# Changing a minibinder for a Neisseriaceae cytoplasmic protein

The starting design is a 65-residue minibinder that rests its first two helices against a mostly loop-lined patch on its target, a cytoplasmic protein from Neisseriaceae. All structures and effects on binding described here are computed by a structure prediction model, not measured in a laboratory.

Target, possibly one domain of the protein: MPNRFQVASSSGNKMTNLSTDEALGAAAIAAHQFSFKNKAYLLPPQRCGCFSCLAIFRSTELEEGDFVPEDDGQFTACCPYCGIDSVIGENCGYAITPELLAAMQDYWF

Starting binder: QYKSKHERAAYLFLRQLRRLAAKETKSESDIDKMQYALRFLKRYYERNGELSEEVVYYYRKLFGQ

Computed backbone of the complex, before any changes:
Amino acid sequence: MPNRFQVASSSGNKMTNLSTDEALGAAAIAAHQFSFKNKAYLLPPQRCGCFSCLAIFRSTELEEGDFVPEDDGQFTACCPYCGIDSVIGENCGYAITPELLAAMQDYWF
Amino acid sequence: QYKSKHERAAYLFLRQLRRLAAKETKSESDIDKMQYALRFLKRYYERNGELSEEVVYYYRKLFGQ
């Protein structure tokens, strides 16, 4: 099959792209829940990503000042580079890839 | 000029909230973006000891009856 990607914006064309785009879109929406009250999930060393500035970094780069308190005493991470509460870590169950972070950036910003 | 990255972040979220609030018809994504912005802004103003009548206004406009 010659390759095709004339389809980027056309409807009804690349089947693999539609399936991949649907899965990525669903993941981008669902993964956002792990950007909130997430200090406990981020304490173990792990790959993290920011879906605002697209940085990928180790959770060990987060410092105490990067966590902000929530109403119930839990804490939310803010990105050490851009300051937005847009950090997720791989221990939430989603692979931290440039593609996921870009899809999240597109949906949430 | 911004005094911190968090002040810049608050400005960007507030700008997005205002833009989306002005739309006559809001998609599910628009509502998700507004809720996300409100999450950051509420926490930001509370940490700075400020009452933000604007944030309360947009929250009520989006969710209030």

On binder helix 1, Lys5, His6 and Ala9 lie along the target loop from Pro80 to Ile84, and Phe13 touches target Ile84 and Phe109. On helix 2, Ser29, Asp32 and Lys33 meet the target's Tyr107 and Trp108, while Tyr36 nestles among its His32, Phe51, Trp108 and Phe109. Binder Arg39 and Arg43 form salt bridges with target Asp85, and Glu46 and Arg47 sit beside the target's Val68 to Asp71.

Each trial changes the parent sequence, meaning the best binder so far, and is compared with it.

## Trial 1: His6→Arg

Q: What happens when His6, on binder helix 1, becomes arginine?

A: Predicted binding is much weaker. Histidine rests against target Gly83, whereas arginine only grazes Val68, Cys78 and Gly83. Elsewhere, binder Lys5 loses its salt bridge to target Asp66, Gln16 leaves target Phe109, and Arg39 loses its hydrogen bond to the target's Ser35 backbone. Such scattered losses suggest that the binder sits differently, and the change is dropped.

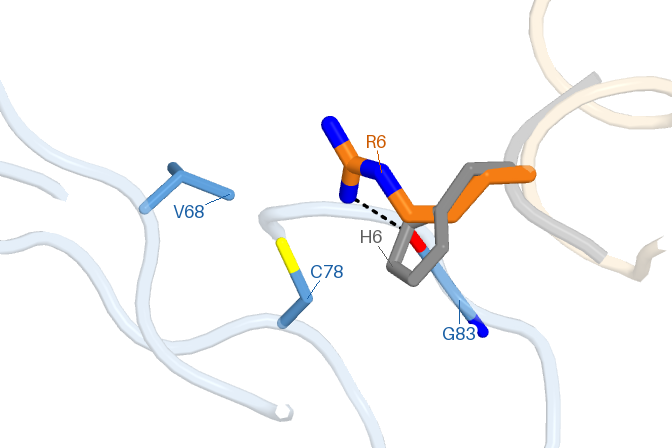
His6→Arg near target Val68, Cys78 and Gly83, with the old side chain in gray, the new one in orange and target residues in blue. Only one of the repeated predictions is pictured each time, with dashes for its possible hydrogen bonds; only those that persist from model to model count as bonds in the text.

## Trial 2: Ser29→Gln

Q: How does glutamine compare with the binder's Ser29, on helix 2?

A: The change is predicted to strengthen binding. Serine simply touches target Tyr107. Glutamine keeps that contact and adds a hydrogen bond to the Tyr107 backbone, probably because its amide reaches farther. Binder Lys33 also gains a bond to the target's Phe109 backbone, although the Lys5 salt bridge to target Asp66 goes. Gln29 joins the parent sequence.

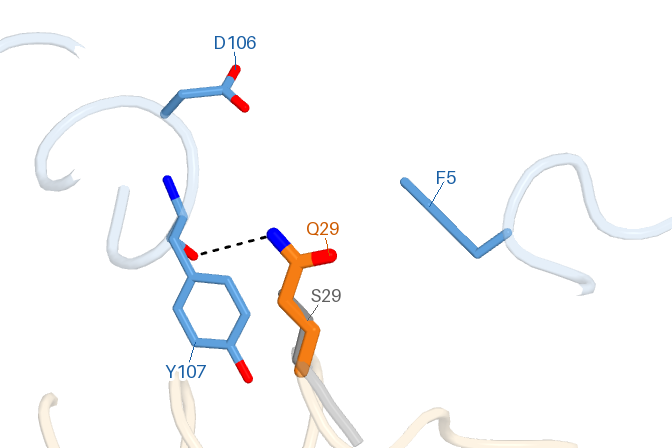
Ser29→Gln with target Phe5, Asp106 and Tyr107.

## Trial 3: His6→Arg

Q: With Gln29 in place, what does His6→Arg do?

A: It is predicted to weaken binding sharply. The parent's histidine lies against target Gly83, but the model cannot place the arginine variant with confidence, so there are no new contacts to read. A long, charged side chain may fit poorly against this loop.

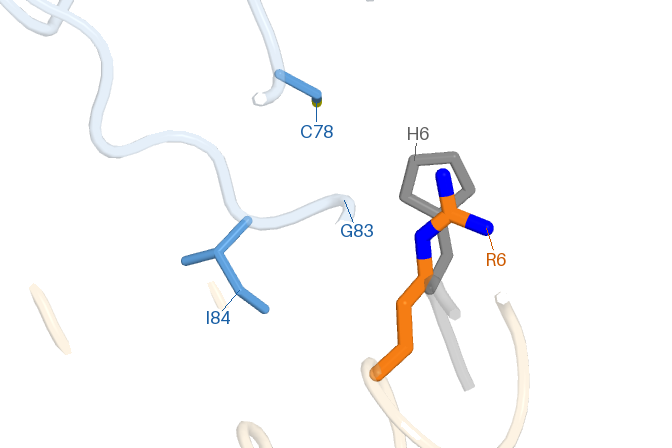
His6→Arg with target Cys78, Gly83 and Ile84.

## Trial 4: Asp32→Thr

Q: What if the binder's Asp32, on helix 2, becomes threonine?

A: Predicted binding is far weaker. Aspartate hydrogen-bonds to target Tyr107 and leans against both Tyr107 and Trp108. No reliable arrangement emerges for the variant. Threonine is uncharged and branches close to the backbone, so it may be unable to reproduce that bond.

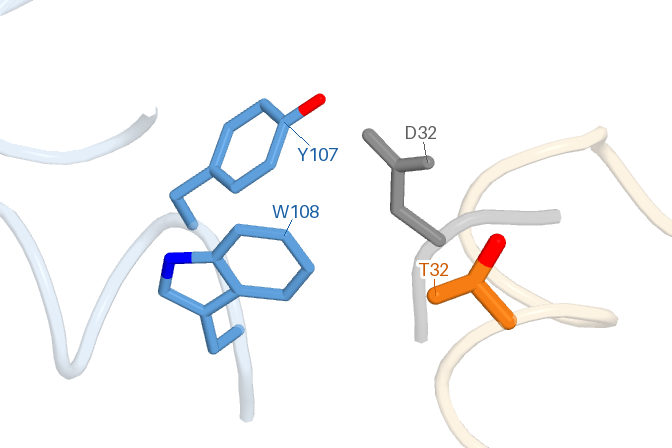
Asp32→Thr with target Tyr107 and Trp108.

## Trial 5: Gln29→Leu

Q: How does the binder fare with leucine in place of Gln29?

A: Binding is predicted to be much weaker, and the binder's position becomes uncertain. Leucine cannot make glutamine's hydrogen bond to the target's Tyr107 backbone. Serine lacked that bond too, yet held its place, so a nonpolar group beside polar backbone atoms may be an added cost.

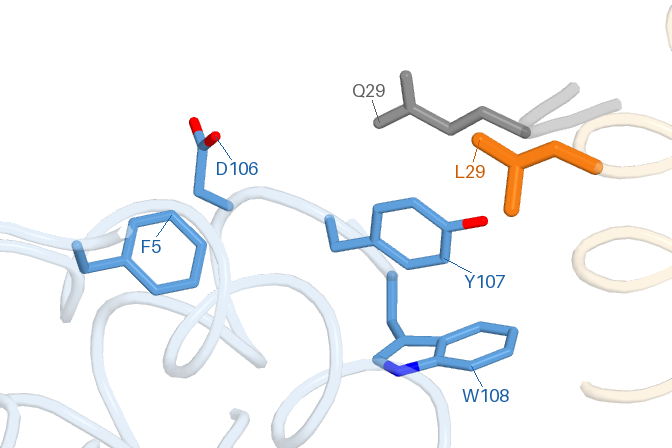
Gln29→Leu with target Phe5, Asp106, Tyr107 and Trp108.

## Trial 6: Glu46→Arg

Q: What does reversing the charge of Glu46, late in binder helix 2, do?

A: Predicted binding is stronger. Glutamate sits close to target Asp71, putting negative charges side by side. Arginine removes that pairing and hydrogen-bonds to the backbone of target Pro69. Relief of repulsion and the new bond plausibly both help, and Arg46 is carried forward.

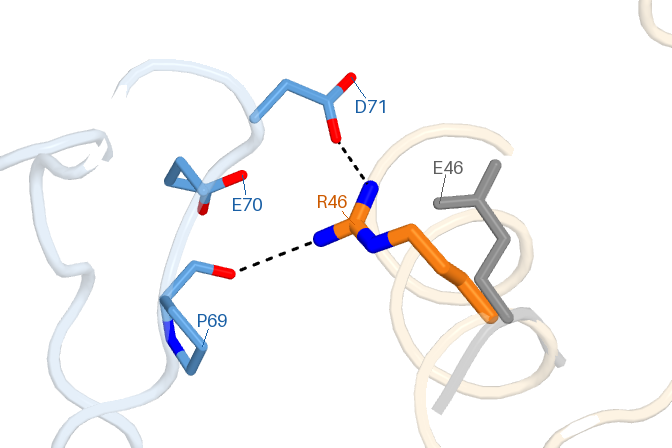
Glu46→Arg with target Pro69, Glu70 and Asp71.

## Trial 7: Tyr36→His

Q: What follows when Tyr36, in the middle of binder helix 2, becomes histidine?

A: The swap is predicted to weaken binding greatly. Tyrosine touches target His32, Phe51, Trp108 and Phe109 and bonds to the Asp85 backbone. Histidine keeps most of this and adds hydrogen bonds to His32 and Asp85, but loses Trp108. In this aromatic pocket, extra polar bonds apparently do not replace a larger, more hydrophobic ring.

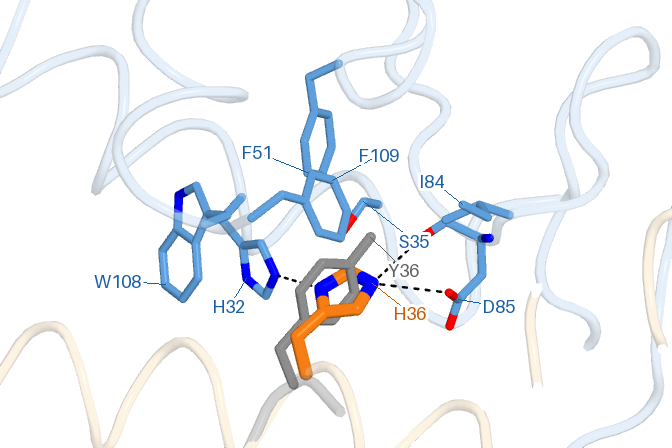
Tyr36→His with target His32, Ser35, Phe51, Ile84, Asp85, Trp108 and Phe109.

## Trial 8: Asp32→Glu

Q: What is the effect of lengthening the binder's Asp32 to glutamate?

A: Predicted binding is much weaker, with no trustworthy placement on the target. The charge is preserved, but the acid group sits a carbon farther out. Taken with the threonine result, this suggests that the fit against target Tyr107 and Trp108 depends on aspartate's particular length and shape.

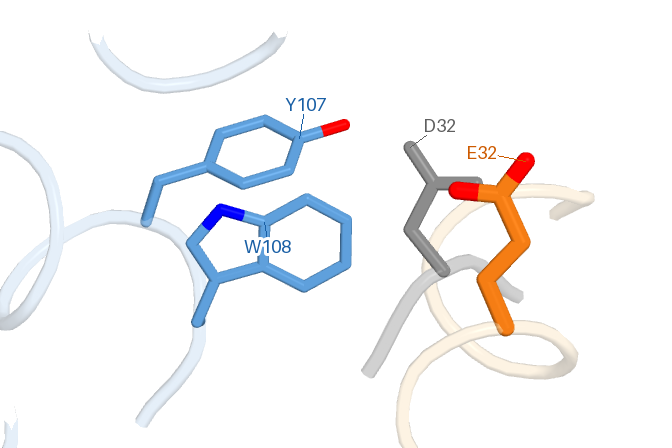
Asp32→Glu with target Tyr107 and Trp108.

## Trial 9: Glu28→Gln and Arg47→Leu

Q: What do Glu28→Gln and Arg47→Leu, at opposite ends of binder helix 2, do together?

A: The pair is predicted to strengthen binding. Residue 28 only brushes target Tyr107 in either form, though neighbouring Gln29 gains a hydrogen bond to the target's Asp106 backbone. Leu47 touches target Val68 and Pro69, as arginine did, and may better suit their nonpolar surface. Neither change is tested alone, so the credit cannot be divided. Both enter the parent sequence.

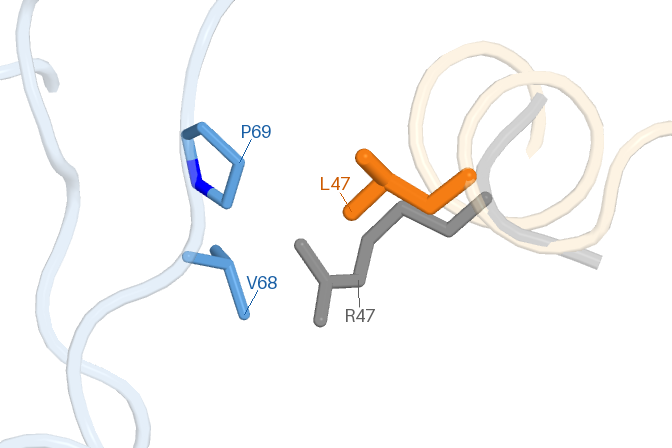
Arg47→Leu with target Val68 and Pro69.

## Trial 10: Phe40→Trp and Arg43→Phe

Q: How do Phe40→Trp and Arg43→Phe, a turn apart on binder helix 2, affect binding?

A: Predicted binding is far weaker, and the model finds no convincing complex. In the parent sequence, Phe40 lies against target Asp85, while Arg43 touches target Val68 and forms salt bridges with Glu70 and Asp85. Phenylalanine cannot pair with those acids, and tryptophan may crowd the site. Either could be responsible.

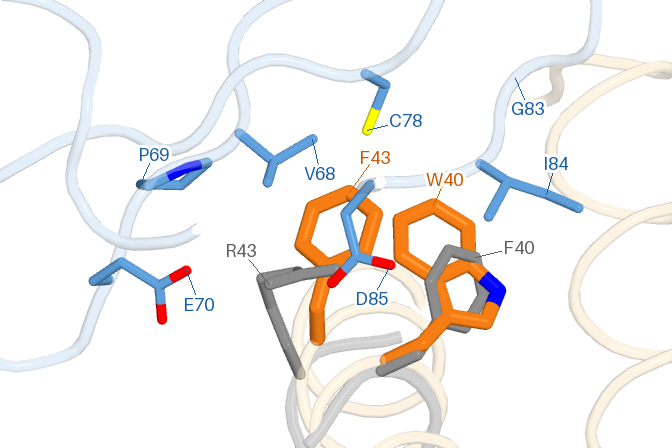
Arg43→Phe and Phe40→Trp with target Val68, Pro69, Glu70, Cys78, Gly83, Ile84 and Asp85.

## Trial 11: His6→Asp

Q: What about aspartate at the binder's His6?

A: Binding is predicted to be weaker. By now histidine only skims target Val68, Cys78 and Gly83. Aspartate retains just a faint contact with Gly83, while binder Arg43 settles against target Glu70. These small shifts do not explain the result, though either charge has now fared worse here than histidine.

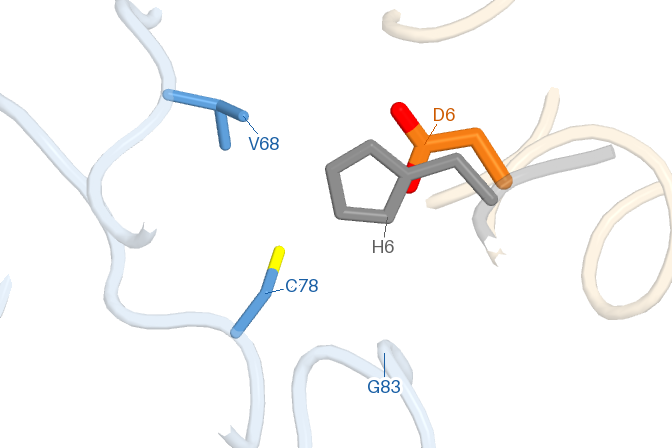
His6→Asp with target Val68, Cys78 and Gly83.

## Trial 12: Lys5→Leu and Lys33→Glu

Q: What happens with Lys5→Leu on binder helix 1 and Lys33→Glu on helix 2?

A: Together they are predicted to weaken binding severely, leaving the binder's placement in doubt. In the parent sequence, Lys5 bonds to the target's Pro80 backbone and touches Cys82 and Gly83. Lys33 lies along target Trp108 and Phe109 and bonds to the latter's backbone. Neither replacement has lysine's hydrogen-bond donor, which may matter at one site or both.

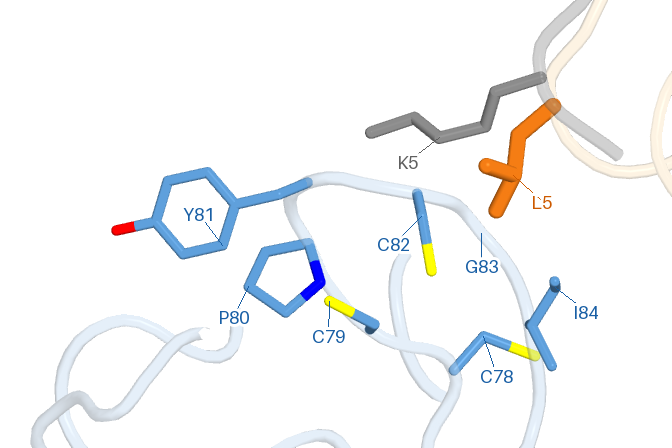
Lys5→Leu, with the variant laid onto the parent's pose, beside target Cys78 through Ile84.

## Trial 13: Lys5→Arg and Tyr36→His

Q: How does the binder respond to Lys5→Arg combined with Tyr36→His?

A: Predicted binding is much weaker. Arg5 loses lysine's bond to target Pro80 and only lightly meets Cys79 and Pro80. His36 again bonds to target His32 and Asp85 while losing Trp108. Histidine alone was costly in an earlier parent sequence, so it could account for this result.

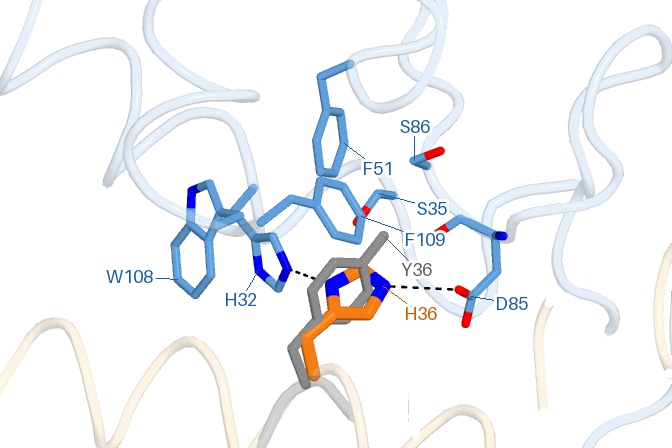
Tyr36→His with target His32, Ser35, Phe51, Asp85, Ser86, Trp108 and Phe109.

## Trial 14: Tyr36→Arg

Q: What does arginine do in place of the binder's Tyr36?

A: It is predicted to weaken binding by a wide margin. Arginine still reaches target Phe51, Trp108 and Phe109, trades close packing against His32 for a hydrogen bond, and adds a salt bridge with Asp85. As with histidine, more polar contacts do not pay off. The pocket seems to prefer tyrosine's broad, uncharged ring.

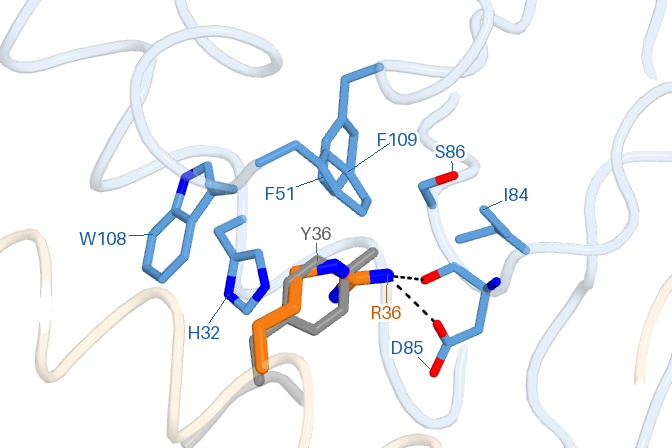
Tyr36→Arg with target His32, Phe51, Ile84, Asp85, Ser86, Trp108 and Phe109.

## Trial 15: Lys5→Arg and Phe13→Leu

Q: What comes of pairing Lys5→Arg with Phe13→Leu on binder helix 1?

A: Predicted binding is weaker. Arg5 gives up the backbone bond to target Pro80, but forms a salt bridge with Asp66 and rests on Pro80, Cys82 and Gly83. Binder Lys33 picks up contact with target Tyr107. Leu13 keeps target Phe109 but loses Ile84, which may loosen the hydrophobic packing. This trial alone cannot separate the changes.

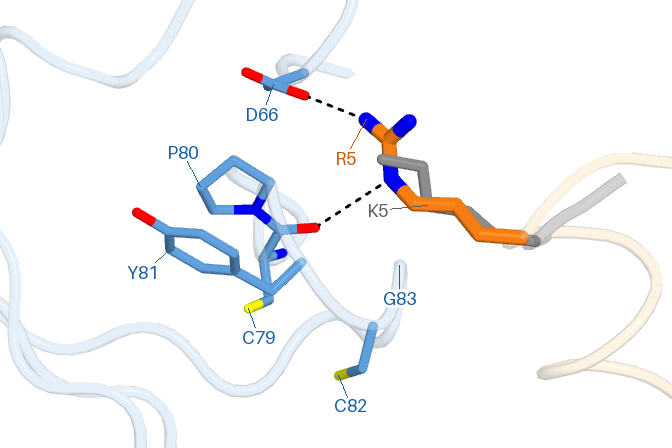
Lys5→Arg with target Asp66, Cys79, Pro80, Tyr81, Cys82 and Gly83.

## Trial 16: Lys5→Arg

Q: What does the binder's Lys5→Arg do by itself?

A: Predicted binding is essentially unchanged, and the parent sequence keeps lysine. Arginine touches target Cys82 but loses Gly83 and the bond to Pro80, so that bond appears dispensable. This points to Tyr36→His and Phe13→Leu as the likely causes of the losses in trials 13 and 15.

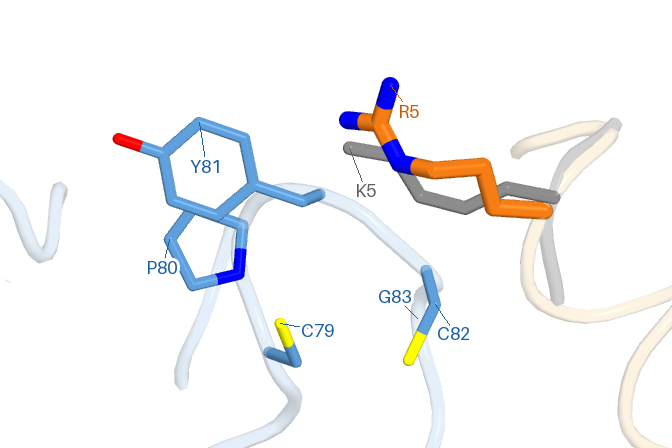
Lys5→Arg with target Cys79, Pro80, Tyr81, Cys82 and Gly83.

## The final design

The best design comes from trial 9 and carries Glu28→Gln, Ser29→Gln, Glu46→Arg and Arg47→Leu. Its predicted binding is much stronger than the starting design's, and the interface is modelled with confidence.

Final binder: QYKSKHERAAYLFLRQLRRLAAKETKSQQDIDKMQYALRFLKRYYRLNGELSEEVVYYYRKLFGQ

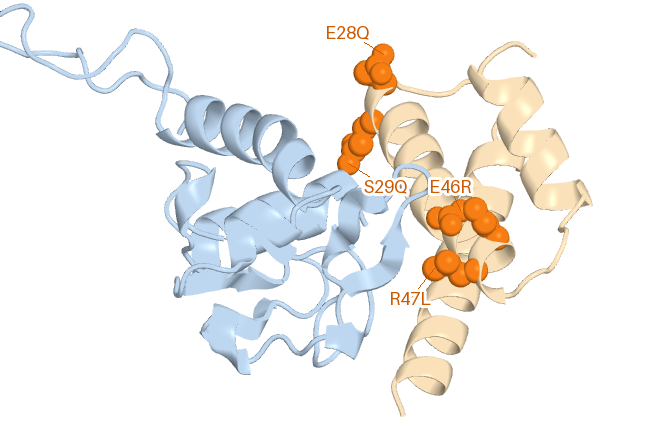
The final complex, with the target in pale blue, the binder in pale orange and side chains that differ from the start as orange spheres.

## What this target wants

The predictions favor an interface carried mainly by binder helix 2. At its centre they favor tyrosine at position 36, in the target's aromatic pocket, over histidine or arginine. Beside target Tyr107 and Trp108, they favor aspartate at 32 over threonine or glutamate, and a glutamine at 29 that can reach the target backbone. Leucine there is best avoided.

Facing target Glu70, Asp71 and Asp85, the predictions favor positive charge. Arg39 and Arg43 supply modelled salt bridges, and arginine beats glutamate at 46. Gln28 and Leu47 are supported only as a pair. Phe40, Arg43 and Lys33 are sensible to keep, though each is replaced only alongside another change.

On helix 1, the predictions favor histidine over arginine or aspartate at 6, and probably phenylalanine at 13, spanning target Ile84 and Phe109. Position 5 accepts lysine or arginine. Overall, they favor polar bonds added at the edges of the site and disfavor trading away aromatic packing to gain them at its centre.